# Changes to a minibinder against a nematode PfkB kinase domain

Target, a carbohydrate kinase PfkB domain-containing protein from Meloidogyne incognita: MNFEQHMYGRPKVVCIGSAIVDIEVLSTEETKESKKGEISYFPAEIKQRAGGVARNHAEALARLGIDVDLISAFGIDLNGDPDIGATFLFKKWEGLENLDFSHSLFTKECSTATSVSIESKKGLQQGFINVEVLLNKIDY

Starting binder, 68 residues: RRFRRLLGLDDDDDDASPLGDYIVIVNGKVFLFDDDDDDDDDFIATVSSVAELIAVVLRVLKRIERNS

Modelled complex:
């Protein structure tokens, strides 16, 4: 009953902005430029984490029992299903009933936002980011 | 004003615009949109951490309950 009391008569709380898949690559070796036409492989830890400021805010509030809408943007595959990145994020939200992301923008035009960061023991970092799905999709 | 359009508050469809209040969080900024069209100052606070966000949102929710 306390859960229902928290939901009843309350305003809509809406987080608007980014939801991103962060791929973190930590290599024990320096990455070096490969010879022309060759691919070099280096051992690394590779982790996927949920990212994005709006996503972080919405999750935090929802886990406290506040009903929250997340208005972000996600990619759809050819079958109309969430793409791989969106599927990863939605899997993290299974069972979190206070978080509603269904009113976000879903598009086939580009993929769910993703970042890749590459770090070695020496602290050298490279970053790649694709947030095209978020550009001009959430107008402020 | 663009948040009102995104939320459907400025659309011509009355059924799409709920009569309740909206707390909108974007870019670390917290806004309170109510159904009073005369309110020109919707901004509440800027937050720089999740802890600040939680504190501000709970404070606003308590204010709304007190006024309802």
């Amino acid at each position: 009953m306390n859960f229902e009391q928290h939901m009843y008569g309350r305003p809509k709380v809406v987080c608007i902005g980014s939801a991103i898949v962060d791929i973190e690559v930590l290599s024990t070796e320096e990455t070096k430029e490969s010879k022309k036409g060759e691919i070099s492989y280096f051992p690394a830890e590779i982790k996927q984490r949920a990212g994005g400021v709006a996503r972080n805010h919405a999750e935090a509030l929802a886990r406290l029992g506040i009903d929250v809408d997340l208005i972000s943007a996600f990619g759809i595959d050819l079958n109309g299903d969430p793409d791989i990145g969106a599927t990863f994020l939605f899997k993290k939200w299974e069972g979190l009933e206070n978080l509603d992301f269904s009113h976000s923008l879903f598009t086939k035009e580009c993929s769910t936002a993703t970042s890749v960061s590459i770090e070695s023991k020496k602290g050298l970092q490279q970053g790649f980011i694709n947030v095209e799905v978020l550009l001009n999709k959430i107008d402020y | 004003r663009r948040f009102r359009r995104l939320l459907g508050l400025d659309d011509d469809d009355d059924d799409a615009s709920p009569l309740g209040d909206y707390i909108v969080i974007v870019n670390g900024k917290v806004f309170l949109f109510d159904d009073d069209d005369d309110d020109d100052d919707d901004f509440i606070a800027t937050v720089s951490s999740v802890a600040e966000l939680i504190a501000v949102v709970l404070r606003v929710l308590k204010r709304i309950e007190r006024n309802s």

The target site combines a strand (Lys12 to Ile16), a helix (Asn56 to Leu64) and nearby residues including Pro11, Ile66, Ile71, Asp139 and Tyr140. The binder pairs its first strand with the target's strand and sets a helix on either side.

Nothing here has been made or measured, so every structure and binding effect is a prediction. Each mutant alters the binder and is compared with the current lead, initially the starting design.

## Isoleucine 54 to leucine and leucine 61 to alanine

This mutant is expected to hurt binding severely. In the binder's second helix, Ile54 meets target Leu64, while Leu61 covers target Pro11 and Ile66. The mutant cannot be placed reliably on the target. Alanine may leave that nonpolar patch uncovered, but either change could be responsible.

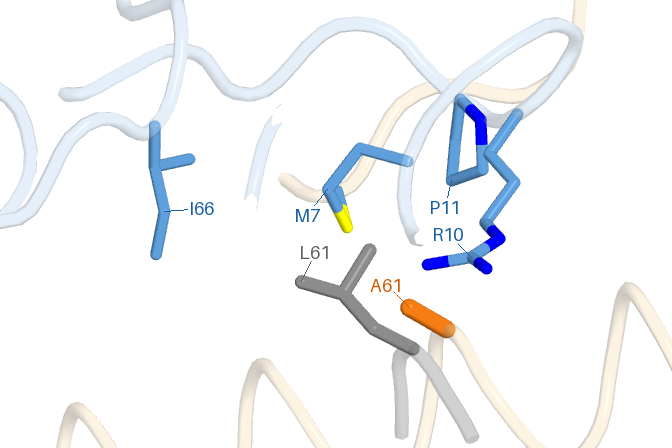
Leucine 61 to alanine near target Pro11 and Ile66, with the old side chain gray, the new one orange and target residues blue. These views use one predicted model apiece and draw its polar contacts as dashes; only those that persist from model to model count as bonds in the text.

## Valine 57 to alanine and leucine 61 to glutamine

Together these are predicted to be very harmful. Binder Val57 normally rests against target Leu61, and binder Leu61 against target Pro11 and Ile66. No dependable binding arrangement emerges, plausibly because shrinking one side chain and making the other polar weakens the helix's hydrophobic face.

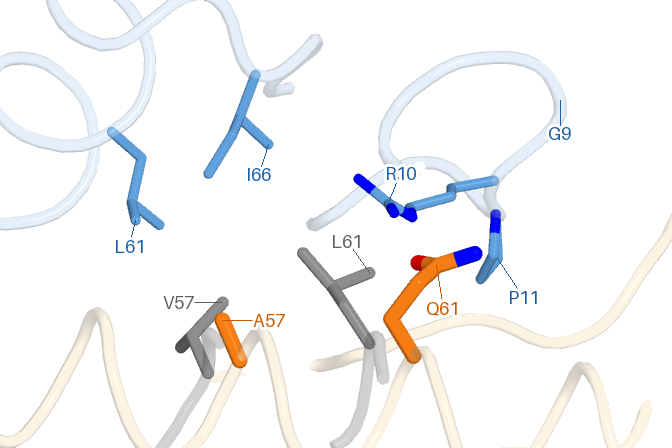
Valine 57 to alanine and leucine 61 to glutamine, with target Pro11, Leu61 and Ile66.

## Leucine 7 to isoleucine and leucine 61 to valine

The pair is expected to hurt. In the first helix, Ile7 keeps leucine's contact with target Val14, but the shorter Val61 reaches target Pro11 without Ile66. Binder Arg2 also loses its salt bridge to target Asp139, and binder Phe3 leaves target Tyr140. Reduced coverage at both helices may explain the decline.

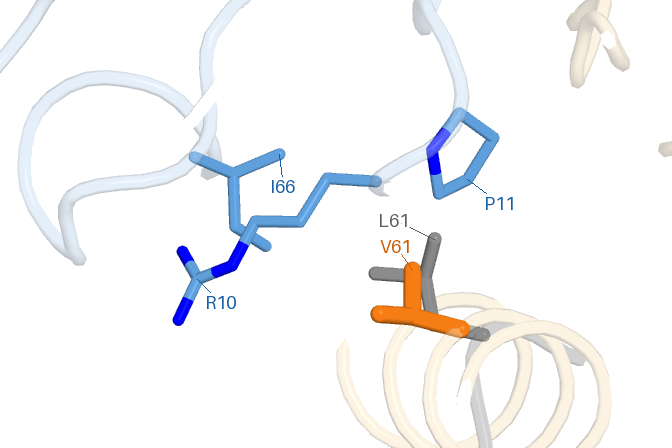
Leucine 61 to valine beside target Pro11 and Ile66.

## Valine 24 to tryptophan and valine 57 to aspartate

These changes are predicted to be strongly harmful. Val24, on the binder's strand, lies against target Ile16, and Val57 against target Leu61. The mutant's placement is uncertain. A bulky ring at the strand, a charge against leucine, or both could be the cause.

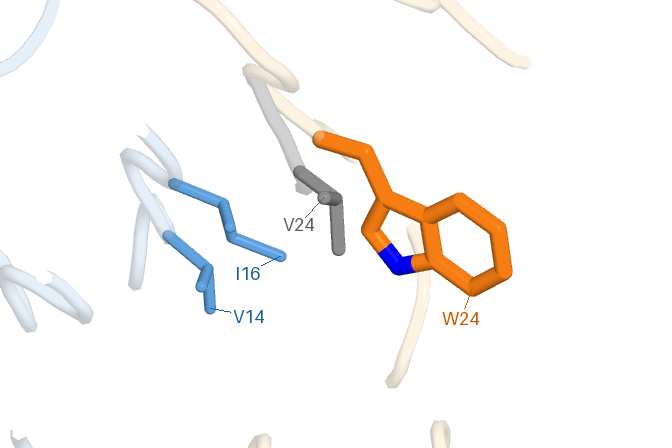
Valine 24 to tryptophan beside target Val14 and Ile16.

## Arginine 2 to glutamate and isoleucine 64 to valine

This combination is predicted to be harmful. Binder Arg2 contacts target Tyr140 and forms a salt bridge with Asp139, whereas Glu2 makes no lasting contact. Binder Phe3 loses Tyr140 too. Val64 still meets target Pro11, so repulsion from Asp139 is a plausible, though unisolated, cause.

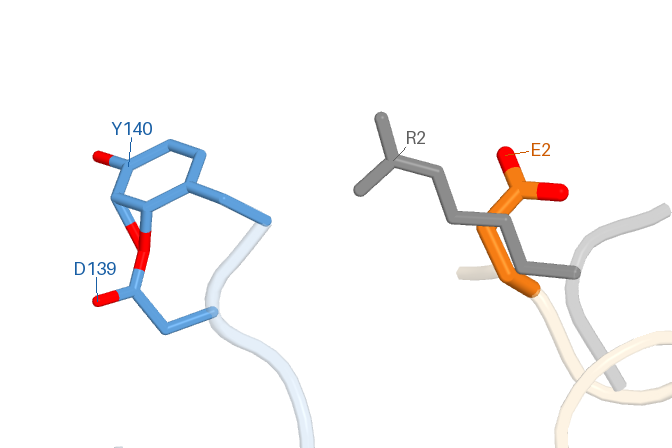
Arginine 2 to glutamate near target Asp139 and Tyr140.

## Leucine 53 to serine

This single change is expected to hurt badly. Leu53, in the second helix, spans target His57 and Leu61. Serine touches and hydrogen-bonds to His57 but gives up Leu61, while binder Leu6 loses target Ile71. Neither that bond nor new contacts from binder Ile25 and Val50 seem to replace leucine's nonpolar bulk.

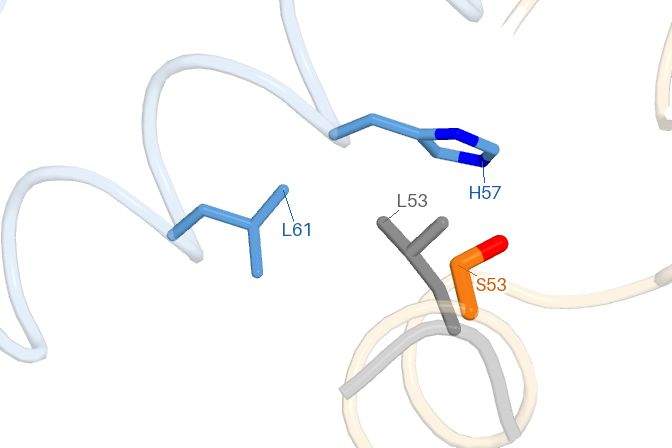
Leucine 53 to serine beside target His57 and Leu61.

## Isoleucine 23 to valine

The change is predicted to be harmless, with no real gain, and is not kept. Like isoleucine, Val23 forms backbone hydrogen bonds with target Lys12 and Val14 and leans on Val13. Both side chains are beta-branched and suit a strand, so the extra carbon appears dispensable.

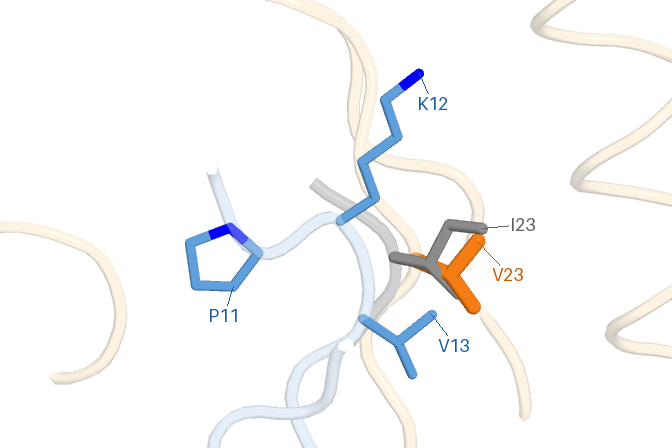
Isoleucine 23 to valine beside target Lys12 and Val13.

## Leucine 19 to proline and isoleucine 23 to valine

This mutant is expected to help and becomes the current lead. Val23 keeps the strand contacts, loop position 19 has no persistent target contact before or after, and binder Arg2 loses its salt bridge. The contacts therefore do not explain the gain. Since Val23 alone is neutral, proline probably contributes, perhaps by stiffening the loop before the strand.

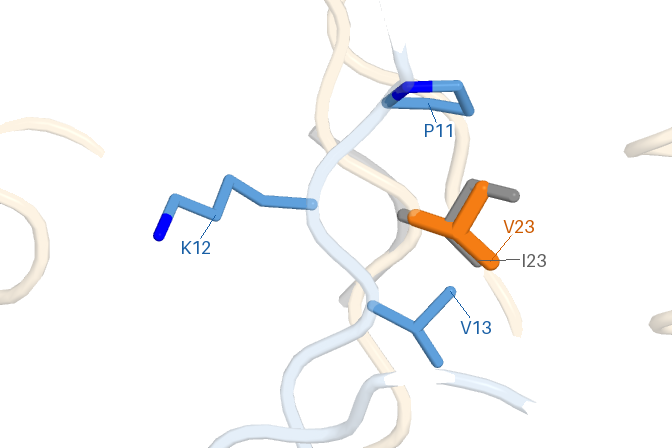
Isoleucine 23 to valine with target Pro11, Lys12 and Val13.

## Valine 26 to glutamine

Glutamine is predicted to be helpful here, and it joins Pro19 and Val23 in the current lead. At the end of the binder's strand, it keeps valine's contact with target Ile16, and binder Phe3 now reaches Ile16 as well. Fuller coverage of that residue may account for the improvement.

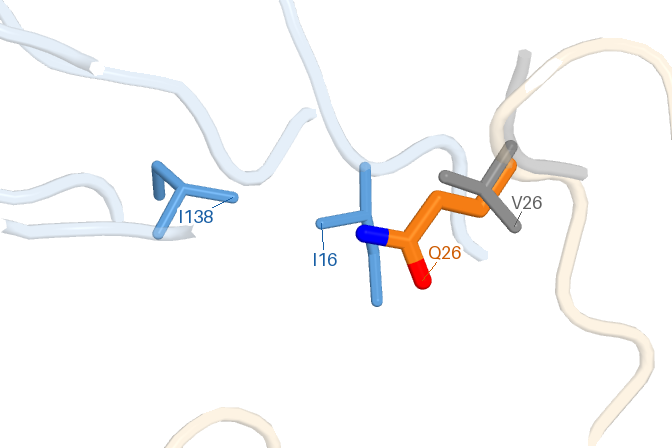
Valine 26 to glutamine near target Ile16 and Ile138.

## Valine 24 to isoleucine and valine 50 to isoleucine

The two are predicted to be harmless but no better, so the current lead stands. Ile24 adds target Val14 to its contact with Ile16. In the second helix, Ile50 settles against target Asn56, His57 and Ala60, which valine only grazes. The extra contact brings no evident benefit.

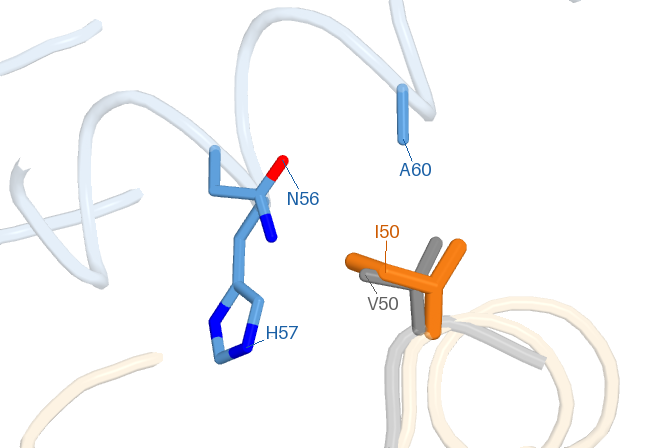
Valine 50 to isoleucine beside target Asn56, His57 and Ala60.

## Valine 24 to isoleucine

On its own, this change is expected neither to help nor to hurt, and it is set aside. Ile24 trades target Ile16 for Val14. Binder Phe3 also leaves Ile16, while binder Asn27 gains a hydrogen bond to target Asp139. The gains and losses may cancel.

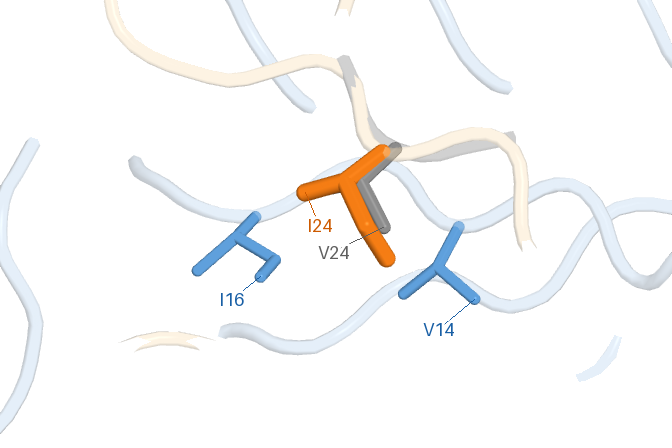
Valine 24 to isoleucine with target Val14 and Ile16.

## Asparagine 27 to glycine

Glycine is predicted to be harmless, though it offers no reason to replace the current lead. Asn27, in the loop after the strand, has no stable target contact, and Gly27 only brushes target Ile16 and Tyr140. This side chain seems to contribute little.

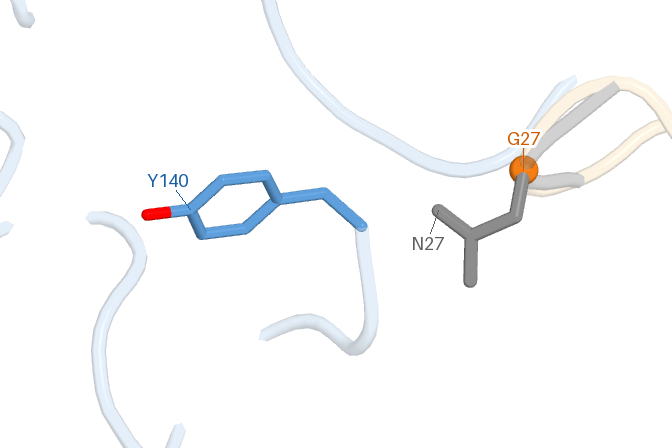
Asparagine 27 to glycine near target Tyr140.

## Leucine 53 to arginine

This mutant is expected to hurt greatly. Where binder Leu53 fits against target His57 and Leu61, arginine leaves no trustworthy model of the complex. With small, polar serine and long, charged arginine both faring poorly, the position appears to need a hydrophobic side chain.

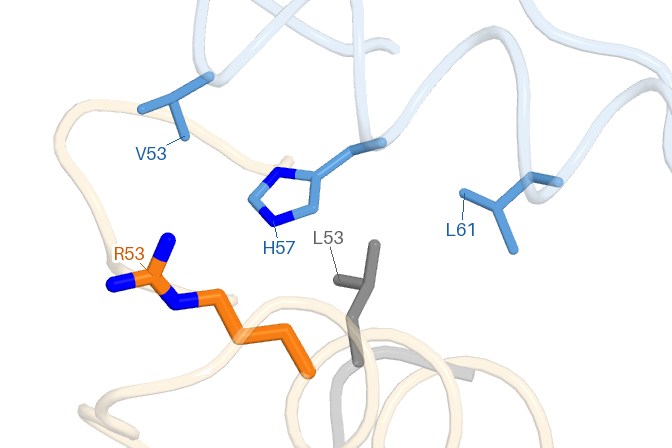
Leucine 53 to arginine near target Val53, His57 and Leu61.

## Aspartate 21 to serine and valine 50 to aspartate

These changes are predicted to be harmful. Just before the strand, Ser21 loses aspartate's backbone hydrogen bond to target Lys12 and only skims Pro11 and Lys12. Asp50 turns valine's faint contact into a hydrogen bond with target Asn56, but the binder shifts and its Leu53 loses target Leu61. Those losses may outweigh the new bond.

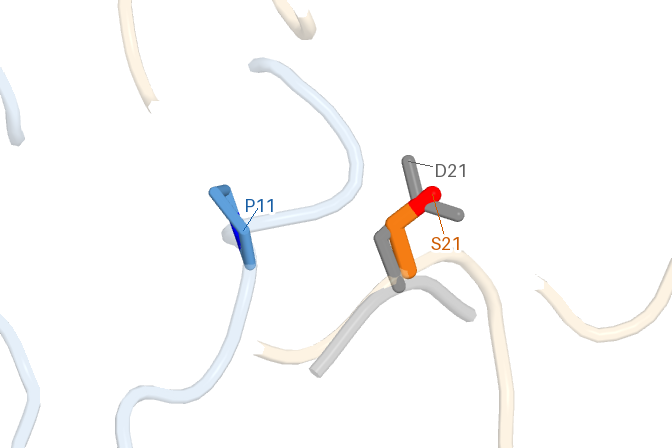
Aspartate 21 to serine near target Pro11.

## Leucine 6 to isoleucine and valine 50 to isoleucine

This pair is expected to leave binding about the same and is not adopted. In the first helix, Ile6 grazes target Ile71, as leucine does, and also Lys137. Ile50 again sits more fully against target Asn56, His57 and Ala60. Binder Gln26 and Glu65 reach target Asp139 and His6 respectively, without apparent reward.

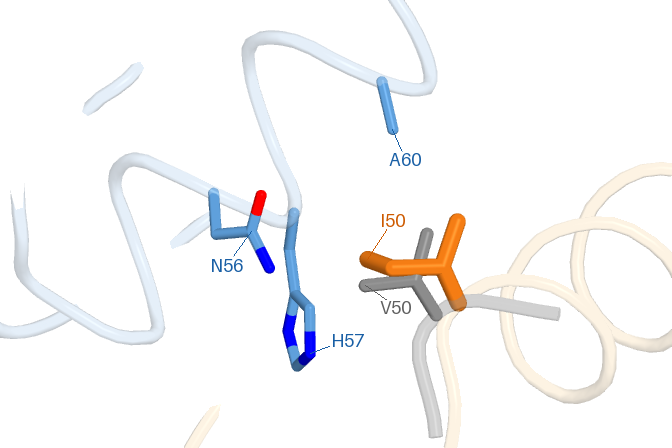
Valine 50 to isoleucine with target Asn56, His57 and Ala60.

## Aspartate 21 to methionine and isoleucine 25 to leucine

The mutant is expected to hurt. Met21 preserves the backbone bond to target Lys12. Leu25 keeps its backbone bonds to target Val14 and Ile16 and its contact with Cys15, but loses His57, while binder Asn27 gains a hydrogen bond to target Asp139. With strand pairing intact, leucine's different shape or the loss of aspartate's charge could be responsible.

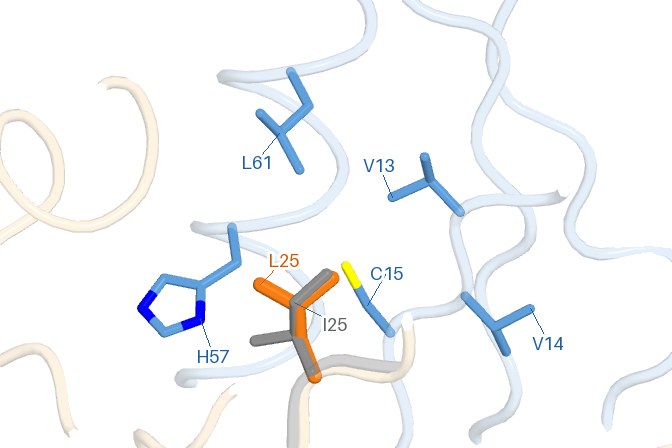
Isoleucine 25 to leucine among target Val14, Cys15 and His57.

## Leucine 6 to isoleucine and aspartate 41 to glutamate

Both together are predicted to be harmless, with no advantage over the current lead. Ile6 loses leucine's light touch on target Ile71, and loop position 41 has no sustained target contact either way. The binder shifts and its Glu65 forms a salt bridge with target Arg10, to little net effect.

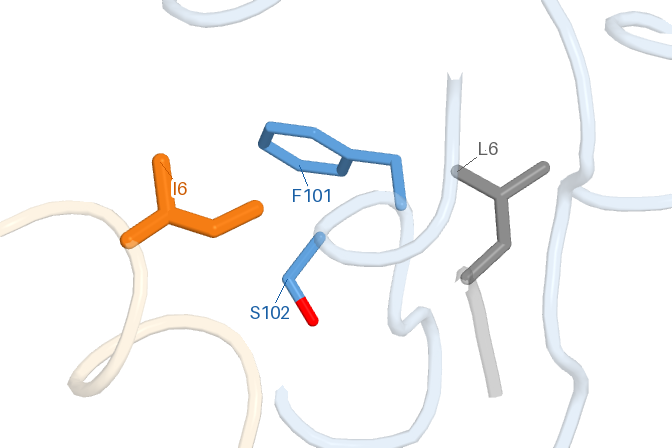
Leucine 6 to isoleucine near target Phe101 and Ser102, with the old binder laid onto the new pose.

## Isoleucine 54 to tryptophan

Tryptophan is predicted to be highly harmful. Binder Ile54 meets target Leu64, while Trp54 also reaches target Leu61 and Ile66, and binder Val23 picks up target Pro11. The added contacts do not explain the decline, though the large ring may strain the fit between the helices.

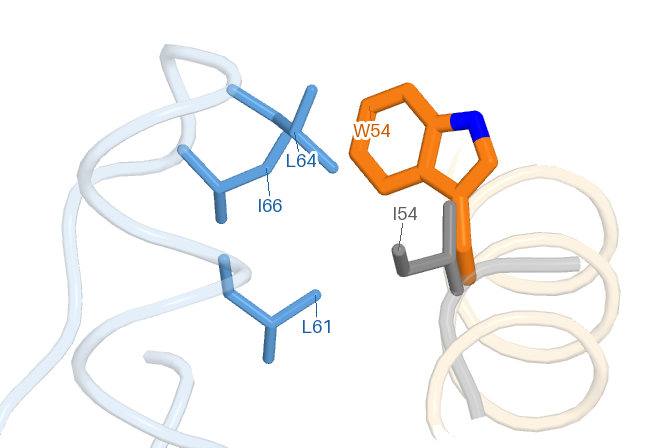
Isoleucine 54 to tryptophan among target Leu61, Leu64 and Ile66.

## The final design and the target's preferences

The best design carries leucine 19 to proline, isoleucine 23 to valine and valine 26 to glutamine. It is predicted to bind better than the start, with a confidently modelled interface.

Final binder: RRFRRLLGLDDDDDDASPPGDYVVIQNGKVFLFDDDDDDDDDFIATVSSVAELIAVVLRVLKRIERNS

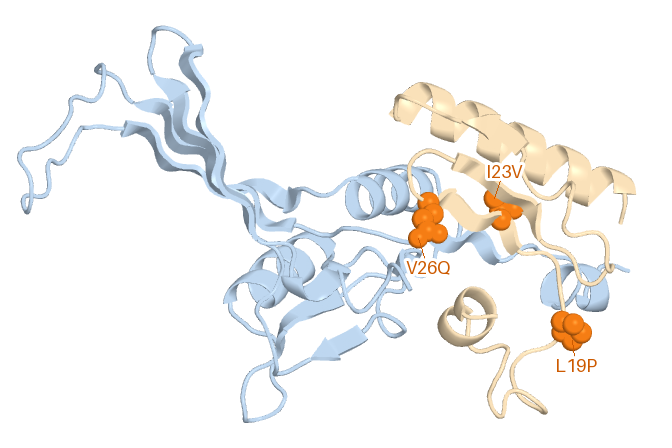
The final complex, with the target pale blue, the binder pale orange and side chains that differ from the start as orange spheres.

The predictions favor a binder strand whose backbone pairs with target Lys12, Val14 and Ile16 through positions 21, 23 and 25. Valine or isoleucine suits positions 23 and 24, proline suits the preceding loop at 19, and Gln26 and Phe3 cover target Ile16. Asp21, Ile25 and Arg2 are worth retaining, although each is only replaced alongside another change.

They also favor medium-sized hydrophobic side chains along the binder's second helix: Leu53 against target His57 and Leu61, Ile54 against target Leu64, Val57 against target Leu61, and Leu61 against target Pro11 and Ile66. The clearest things to avoid are serine or arginine at 53 and tryptophan at 54. Paired changes also argue against smaller or polar residues at 57 and 61. Adding contacts at the edges offers little predicted benefit, and a new hydrogen bond appears a poor trade for this nonpolar core.